Changing a minibinder against FliS

The target is the flagellar secretion chaperone FliS from Oceanospirillales.

Target sequence: MNAPKAMQQYKQVDVNSTIATASPHKLISMLIHGALEAFAKAKGAIERSDIEARALHLNKGNSILLGLRDNLDLEKGGEVAANLDRLYVYMLETSLQTGRENSAEKAQEIIDLLLEIKQGWDEMPIEYRNG

Starting binder: MSEEIIKRIAKGLDKILETVLKKFPDIDIEEGERLGEYIAKQAFGEDFLKSLDEKNKRILIEELRKFIERYKR

Folding the sequences together gives this model.
Amino acid sequence: MNAPKAMQQYKQVDVNSTIATASPHKLISMLIHGALEAFAKAKGAIERSDIEARALHLNKGNSILLGLRDNLDLEKGGEVAANLDRLYVYMLETSLQTGRENSAEKAQEIIDLLLEIKQGWDEMPIEYRNG
Amino acid sequence: MSEEIIKRIAKGLDKILETVLKKFPDIDIEEGERLGEYIAKQAFGEDFLKSLDEKNKRILIEELRKFIERYKR
Repeated sequence: MNAPKAMQQYKQVDVNSTIATASPHKLISMLIHGALEAFAKAKGAIERSDIEARALHLNKGNSILLGLRDNLDLEKGGEVAANLDRLYVYMLETSLQTGRENSAEKAQEIIDLLLEIKQGWDEMPIEYRNG
Repeated sequence: MSEEIIKRIAKGLDKILETVLKKFPDIDIEEGERLGEYIAKQAFGEDFLKSLDEKNKRILIEELRKFIERYKR
């Protein structure tokens, strides 16, 4: 294995990742989409009594919710970020109860909240140019 | 930025605020307004509000405040 070639490929990937870095809006949109998919799959697993799939999909949804919390930058956001974080914490608590109770209804509650957030998030145009 | 675009941003922020305020009705009008501003910064960057001229900034803030006031009635 040639070290110079491996180094060149690494640099090329790093530059492409930097250039293709998603805007803050796009990053959060992707996280919301991923969480929706995970909790929808968890609900489906609940409805077919697939405990292993339920756990897998709830864990993925929870990880994505934690990513949304990380994106709040609580160090700089302070009290204001905490108010948005309350909604994410509610979803995480509801997800725990979803698993404990095998509750499609609680999974649906998380899905509904995420759909409401997504509707608002997607309404905001990604590009804004000073007109 | 056109007035139409700023109003679309406000509409999206209002929807997210509605979701949060429905769950946490203890958030008052001033807190709700600051939350809307914070969400806008998350969507468009920390300097978003500073980048708006005073007319568009006032439009955004007033649309958010009007929504929150109507919601909390």

All structures and binding effects here are computed estimates, and only experiments could confirm them.

Step 1. Swapped into the starting binder, our parent sequence for now, M1G+I16K+F44L+F48L is predicted to impair binding severely. No reliable pose emerges. In the parent, I16 rests against the target's G120 and W121, while M1, F44 and F48 gather around its Y128. Burying a lysine and shrinking those other side chains could both be costly.

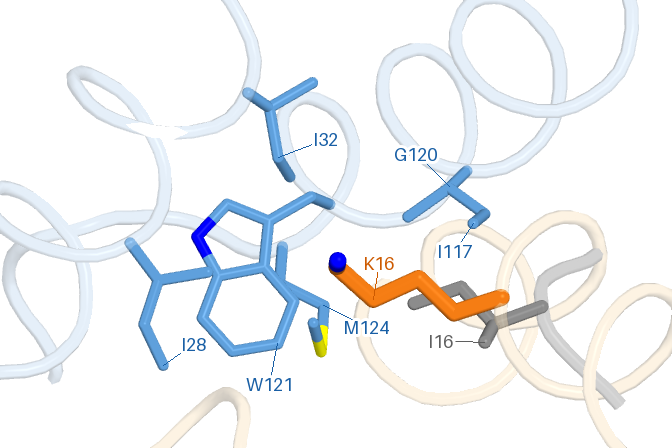
I16K overlaid on the parent's pose near target G120 and W121, with the old side chain gray, the new one orange and target residues blue. Dashes in these pictures mark polar contacts in a single prediction; the text goes by what most predictions agree on, which may be fewer bonds.

Step 2. Next comes M1R+K23N+I27M+F48D, probably a far looser binder than the parent. Again the model cannot place it convincingly. The parent's K23 pairs with the target's E109 and hydrogen-bonds to its Y90, a reach asparagine probably lacks. Charges also replace the greasy side chains beside target Y128, so the blame cannot be assigned.

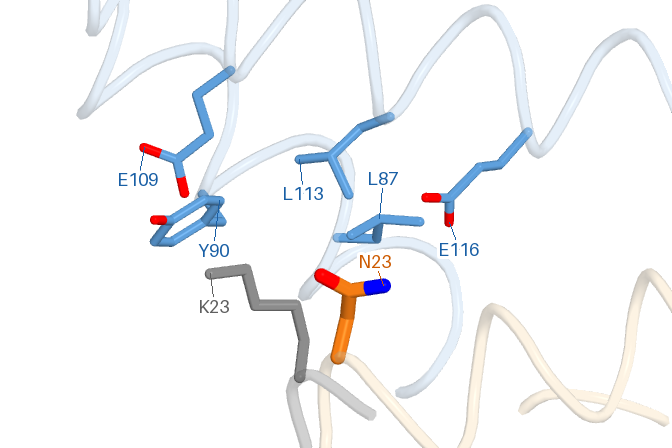
K23N overlaid on the parent's pose, with target L87, Y90 and E109.

Step 3. With F44Y, predicted binding goes up. Phenylalanine in the binder's second helix lies against the target's M124, P125 and Y128. Tyrosine gives up M124, keeps the others and hydrogen-bonds to the backbone of P125. The added hydroxyl likely explains the gain, and this variant becomes the parent sequence.

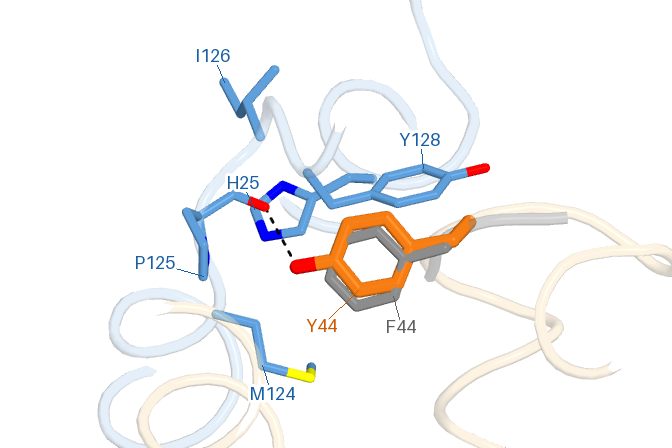
F44Y beside target M124, P125 and Y128.

Step 4. The D26E variant is predicted to engage the target about as strongly as the parent does. Either acid in this binder loop forms a salt bridge with the target's R86, so the extra length seems immaterial. We keep D26.

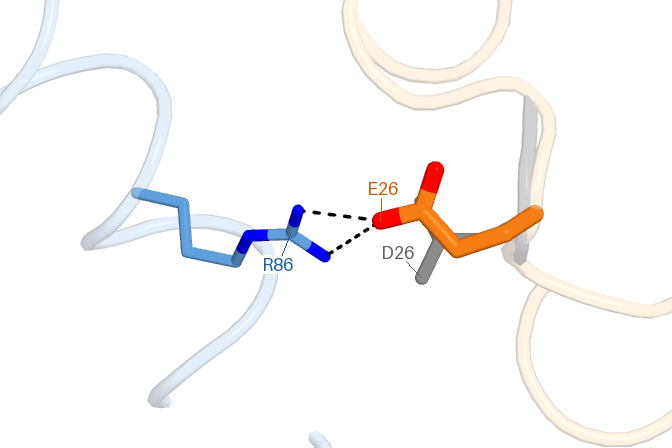
D26E beside target R86.

Step 5. With D14N+T19V+E33A+Q42M, the binder likely ranks above the parent. V19 gives up threonine's hydrogen bond to the target's E116 but still touches it, and adds L87 and I117. Where Q42 only grazes the surface, M42 settles against the target's I28, L72 and L84. Binder positions 14 and 33 make no lasting contact before or after. Better hydrophobic packing is a plausible cause, though no change is tested alone. All four go into the new parent sequence.

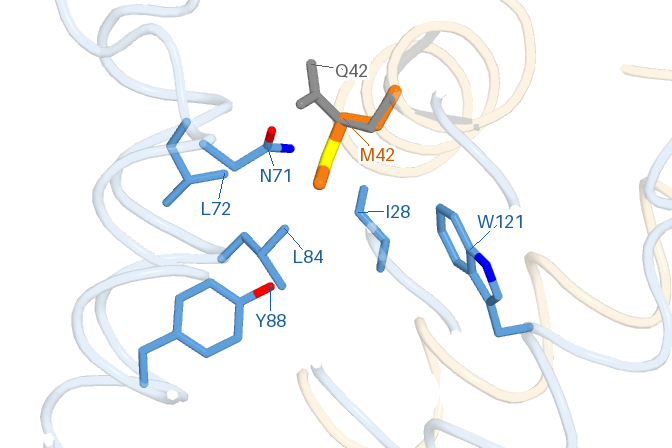
Q42M among target I28, L72, L84 and W121.

Step 6. Of the parent and the Y38F variant, neither is predicted to be the better binder. Both rings cover the target's L72, G77, V80 and A81. Only tyrosine hydrogen-bonds to the target backbone at D73, and that bond appears dispensable. Y38 stays.

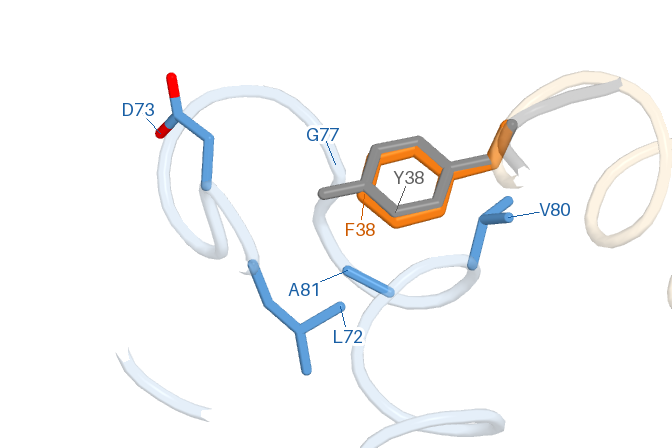
Y38F with target L72, D73, V80 and A81.

Step 7. Put into the parent, M1L+V19F+K23V+F48I sharply weakens predicted binding. There is no trustworthy pose to inspect. Phenylalanine may be too large for valine's place by the target's L87 and I117, and V23 cannot supply lysine's bonds to target Y90 and E109.

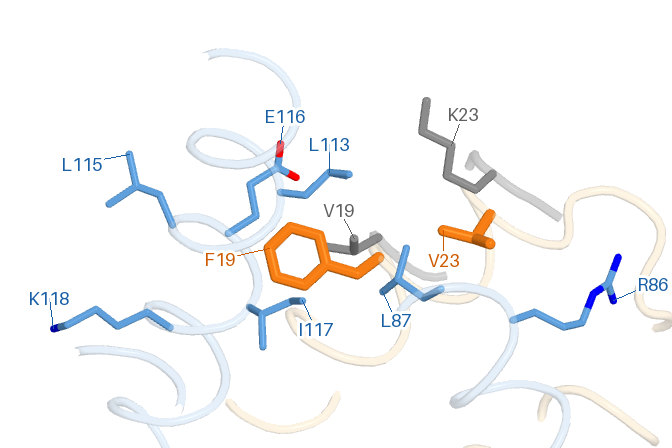
V19F and K23V overlaid on the parent's pose, with target L87, L113, E116 and I117.

Step 8. Now consider R8K, probably indistinguishable from the parent in binding. Lysine keeps the salt bridge to the target's E123 but loses arginine's hydrogen bond to that residue's backbone and its contact with P125. A positive charge may be enough here. We retain R8.

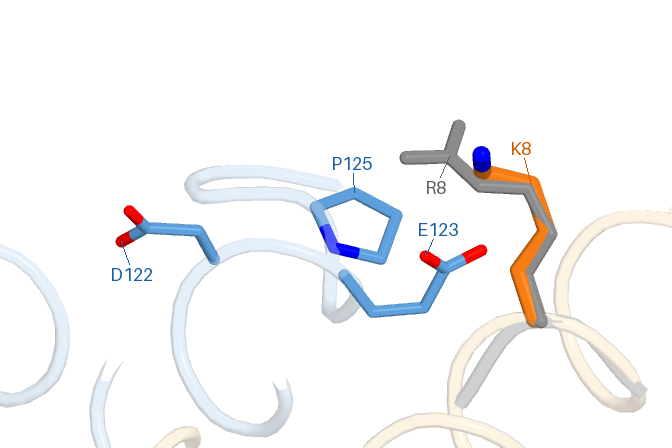
R8K beside target E123 and P125.

Step 9. For G12Y+V19N+D26Q+Y38R, predicted binding goes down steeply. The variant finds no dependable pose. The binder's G12 just skims the target's G120, E123 and M124, where a tyrosine may not fit. The other changes remove the charge facing target R86 and put polar groups on hydrophobic patches, so any could contribute.

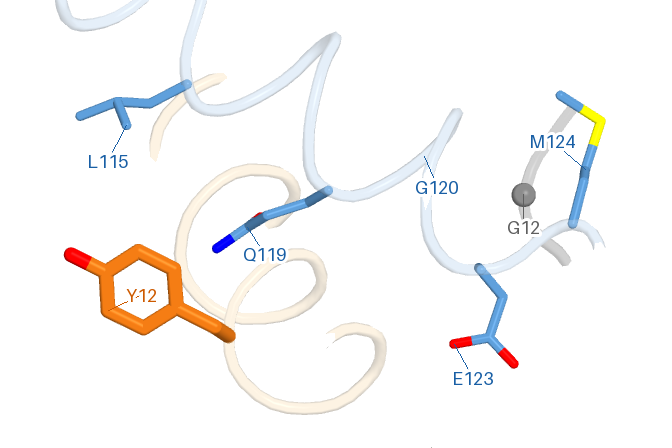
G12Y overlaid on the parent's pose, with target G120, E123 and M124.

Step 10. The K11E+K15E+L35P+A43L variant is expected to engage the target far less strongly than the parent. Its placement is uncertain, leaving several suspects. The new glutamates would face the target's acidic E123 and E116, and proline could disrupt the binder's second helix. Leucine may also crowd the spot where A43 touches target W121 and makes a backbone hydrogen bond with H25.

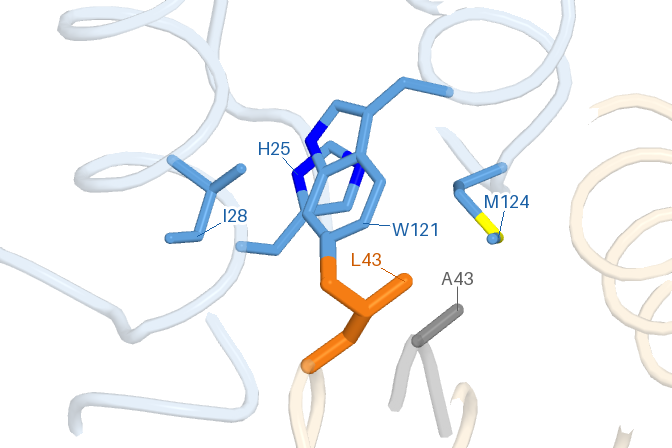
A43L with target H25, I28 and W121.

Step 11. With E31Q, the binder likely ranks alongside the parent. Glutamine replaces an unfavorable approach to the target's E79 with a hydrogen bond. Elsewhere, binder I9 and V19 lose touch with target M124 and I117, respectively, perhaps offsetting the benefit. E31 remains.

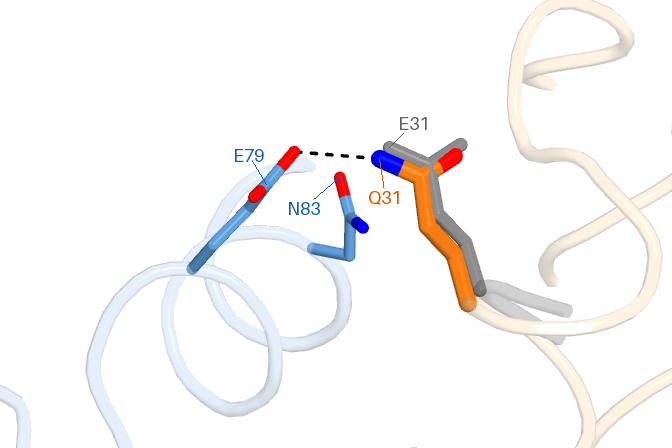
E31Q near target E79 and N83.

Step 12. Between the parent and the I9E variant, the better predicted binder is the parent, by a wide margin. Isoleucine in the first helix sits on the target's M124 and P125, which glutamate hardly reaches. Binder R8 and K11 also let go of target E123, although K15 picks it up. This single change suggests that position 9 needs a hydrophobic side chain.

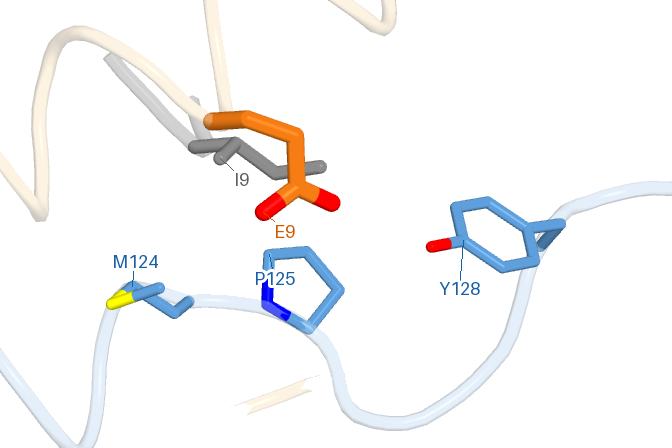
I9E beside target M124, P125 and Y128.

Step 13. Introducing I16F+F24W+E31M+Y38Q greatly impairs predicted binding. F16 keeps the target's W121 but trades G120 for I117. Q38 holds target V80 and gains L84, while losing L72, D73, G77 and A81. W24 and M31 add contacts with target Y90 and V80, respectively. Losing the ring at 38 or crowding position 16 may outweigh those additions.

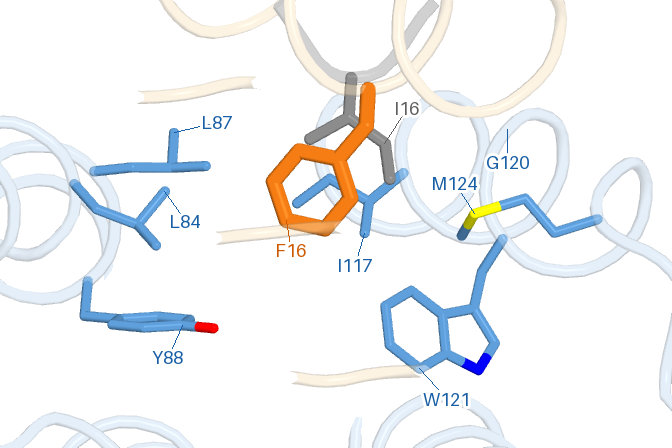
I16F among target I117, G120 and W121.

Step 14. We turn to R8L+K11A+V20I+F48H, probably much looser than the parent. L8 still touches the target's P125 but cannot bond with E123, and A11 scarcely reaches that glutamate. I20 stays as marginal as valine, and H48 still meets target Y128. Since lysine is tolerated at 8, the lost positive charges are a reasonable suspect, even though binder K15 now pairs with E123.

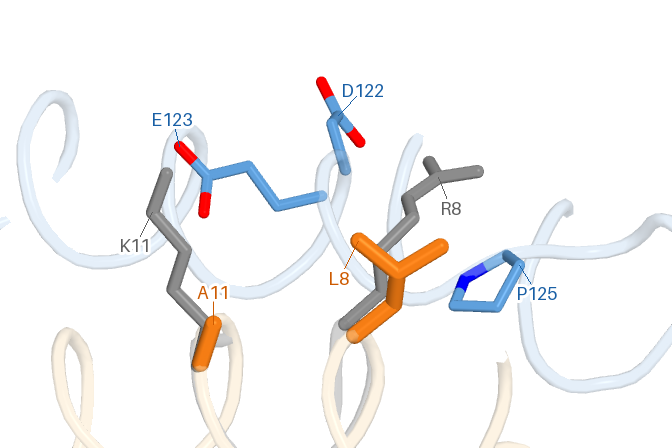
R8L and K11A near target E123 and P125.

Step 15. With I5L+K22I+L35M+Y44V, computed binding drops a long way. V44 loses tyrosine's packing and hydrogen bond at the target's P125 and only brushes Y128. Binder R8 also releases target E123. L5 and M35 gain contacts, and position 22 has no stable contact either way. The missing ring is a likely cause, though it is not isolated.

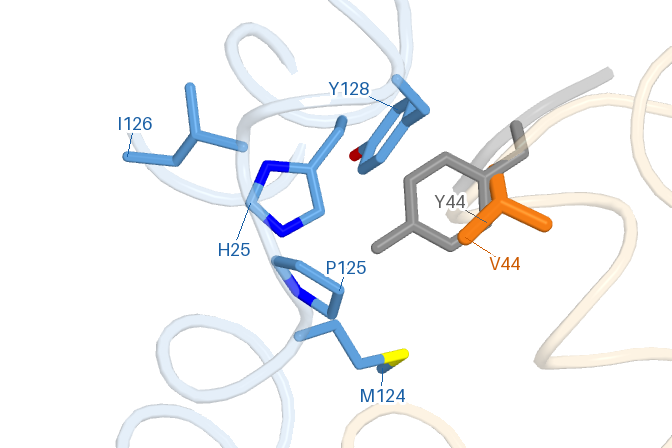
Y44V beside target P125 and Y128.

Step 16. The L13V variant is modelled to bind about as strongly as the parent. The shorter side chain largely withdraws from the target's M124, while binder M42 gains target W121 and I39 loses it. Full packing at position 13 seems unnecessary. We stay with L13.

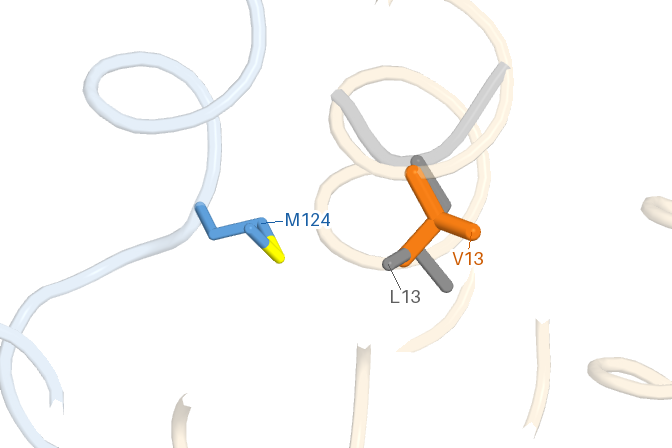
L13V beside target M124.

Step 17. With K11E+D26N+I27T+S51R, the binder likely ranks below the parent. E11 puts a like charge beside the target's E123, which switches from binder R8 to K15. N26 loses the salt bridge to target R86. T27 and R51 make new hydrogen bonds, to target N83 and the backbone of R129, respectively, but these apparently do not compensate.

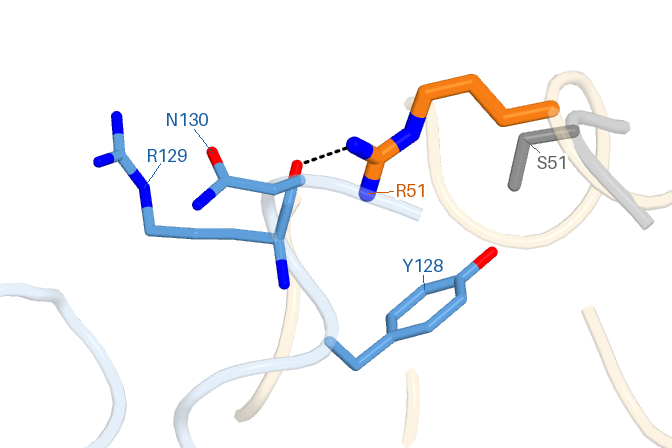
S51R near target Y128, R129 and N130.

Step 18. Comparing G12A+K22L+K23P+L35F with the parent, the predictions strongly favor the parent. The variant has no credible pose. Proline removes the bonds from K23 to the target's Y90 and E109 and may distort the end of the binder's first helix. Added bulk at position 12, or at 35 against target V80, could also interfere.

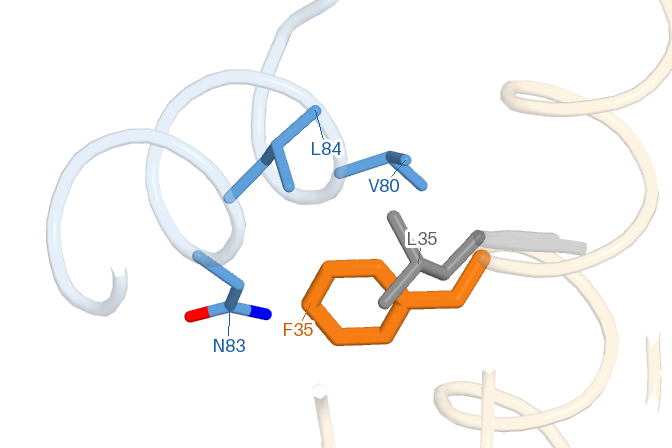
L35F with target V80, N83 and L84.

Step 19. Swapped into the parent, M42F is predicted to impair binding. Phenylalanine touches the target's N71 and L72 but loses methionine's contacts with I28 and L84, and binder I39 comes away from target W121. A flexible hydrophobic chain seems to fit this recess better than a rigid ring, so we keep M42.

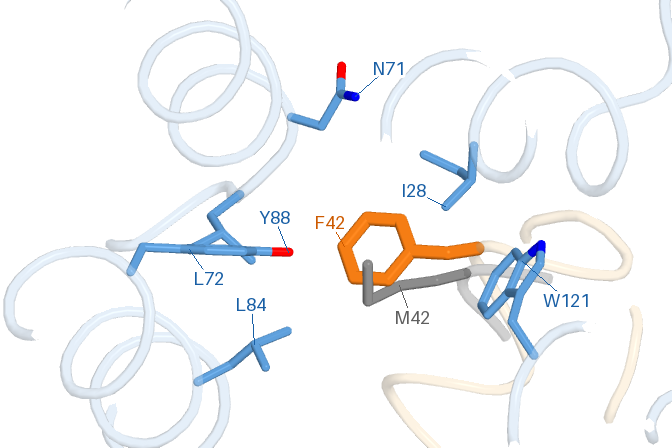
M42F among target I28, N71, L72 and L84.

The best design is therefore the one from step 5, carrying D14N+T19V+E33A+Q42M+F44Y. It is predicted to bind far better than the starting binder, with a confidently modelled interface.

Final binder: MSEEIIKRIAKGLNKILEVVLKKFPDIDIEEGARLGEYIAKMAYGEDFLKSLDEKNKRILIEELRKFIERYKR

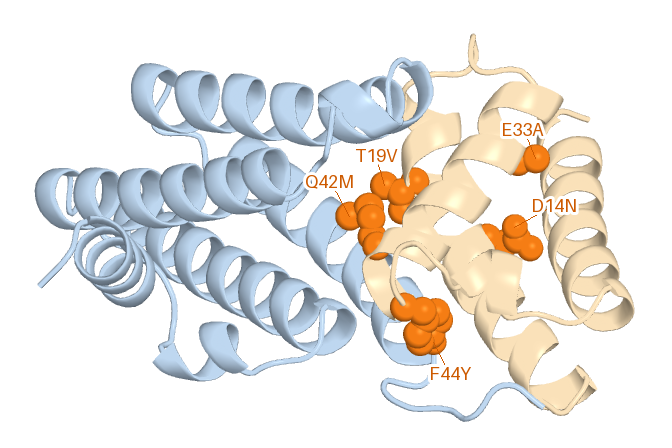
The final complex, with the target pale blue, the binder pale orange and the side chains that differ from the start as orange spheres.

So what does FliS want? The predictions favor hydrophobic side chains along both binder helices: I9 on the target's M124 and P125, I16 on G120 and W121, V19 near L87 and I117, and flexible M42 among I28, L72 and L84. They favor tyrosine at binder position 44, bonded to the target backbone at P125, and either tyrosine or phenylalanine at 38, over target L72 and V80.

Around that packing, they favor complementary charges: arginine or lysine at binder position 8 for target E123, K15 for E116, K23 for E109, and either acid at 26 for R86. The clearest things to avoid are an acid at binder position 9 and phenylalanine at 42. Reversed charges, prolines in the helices and added bulk at 12, 16, 19 or 43 also look unfavorable, but that advice is less certain because those changes only ever come in groups.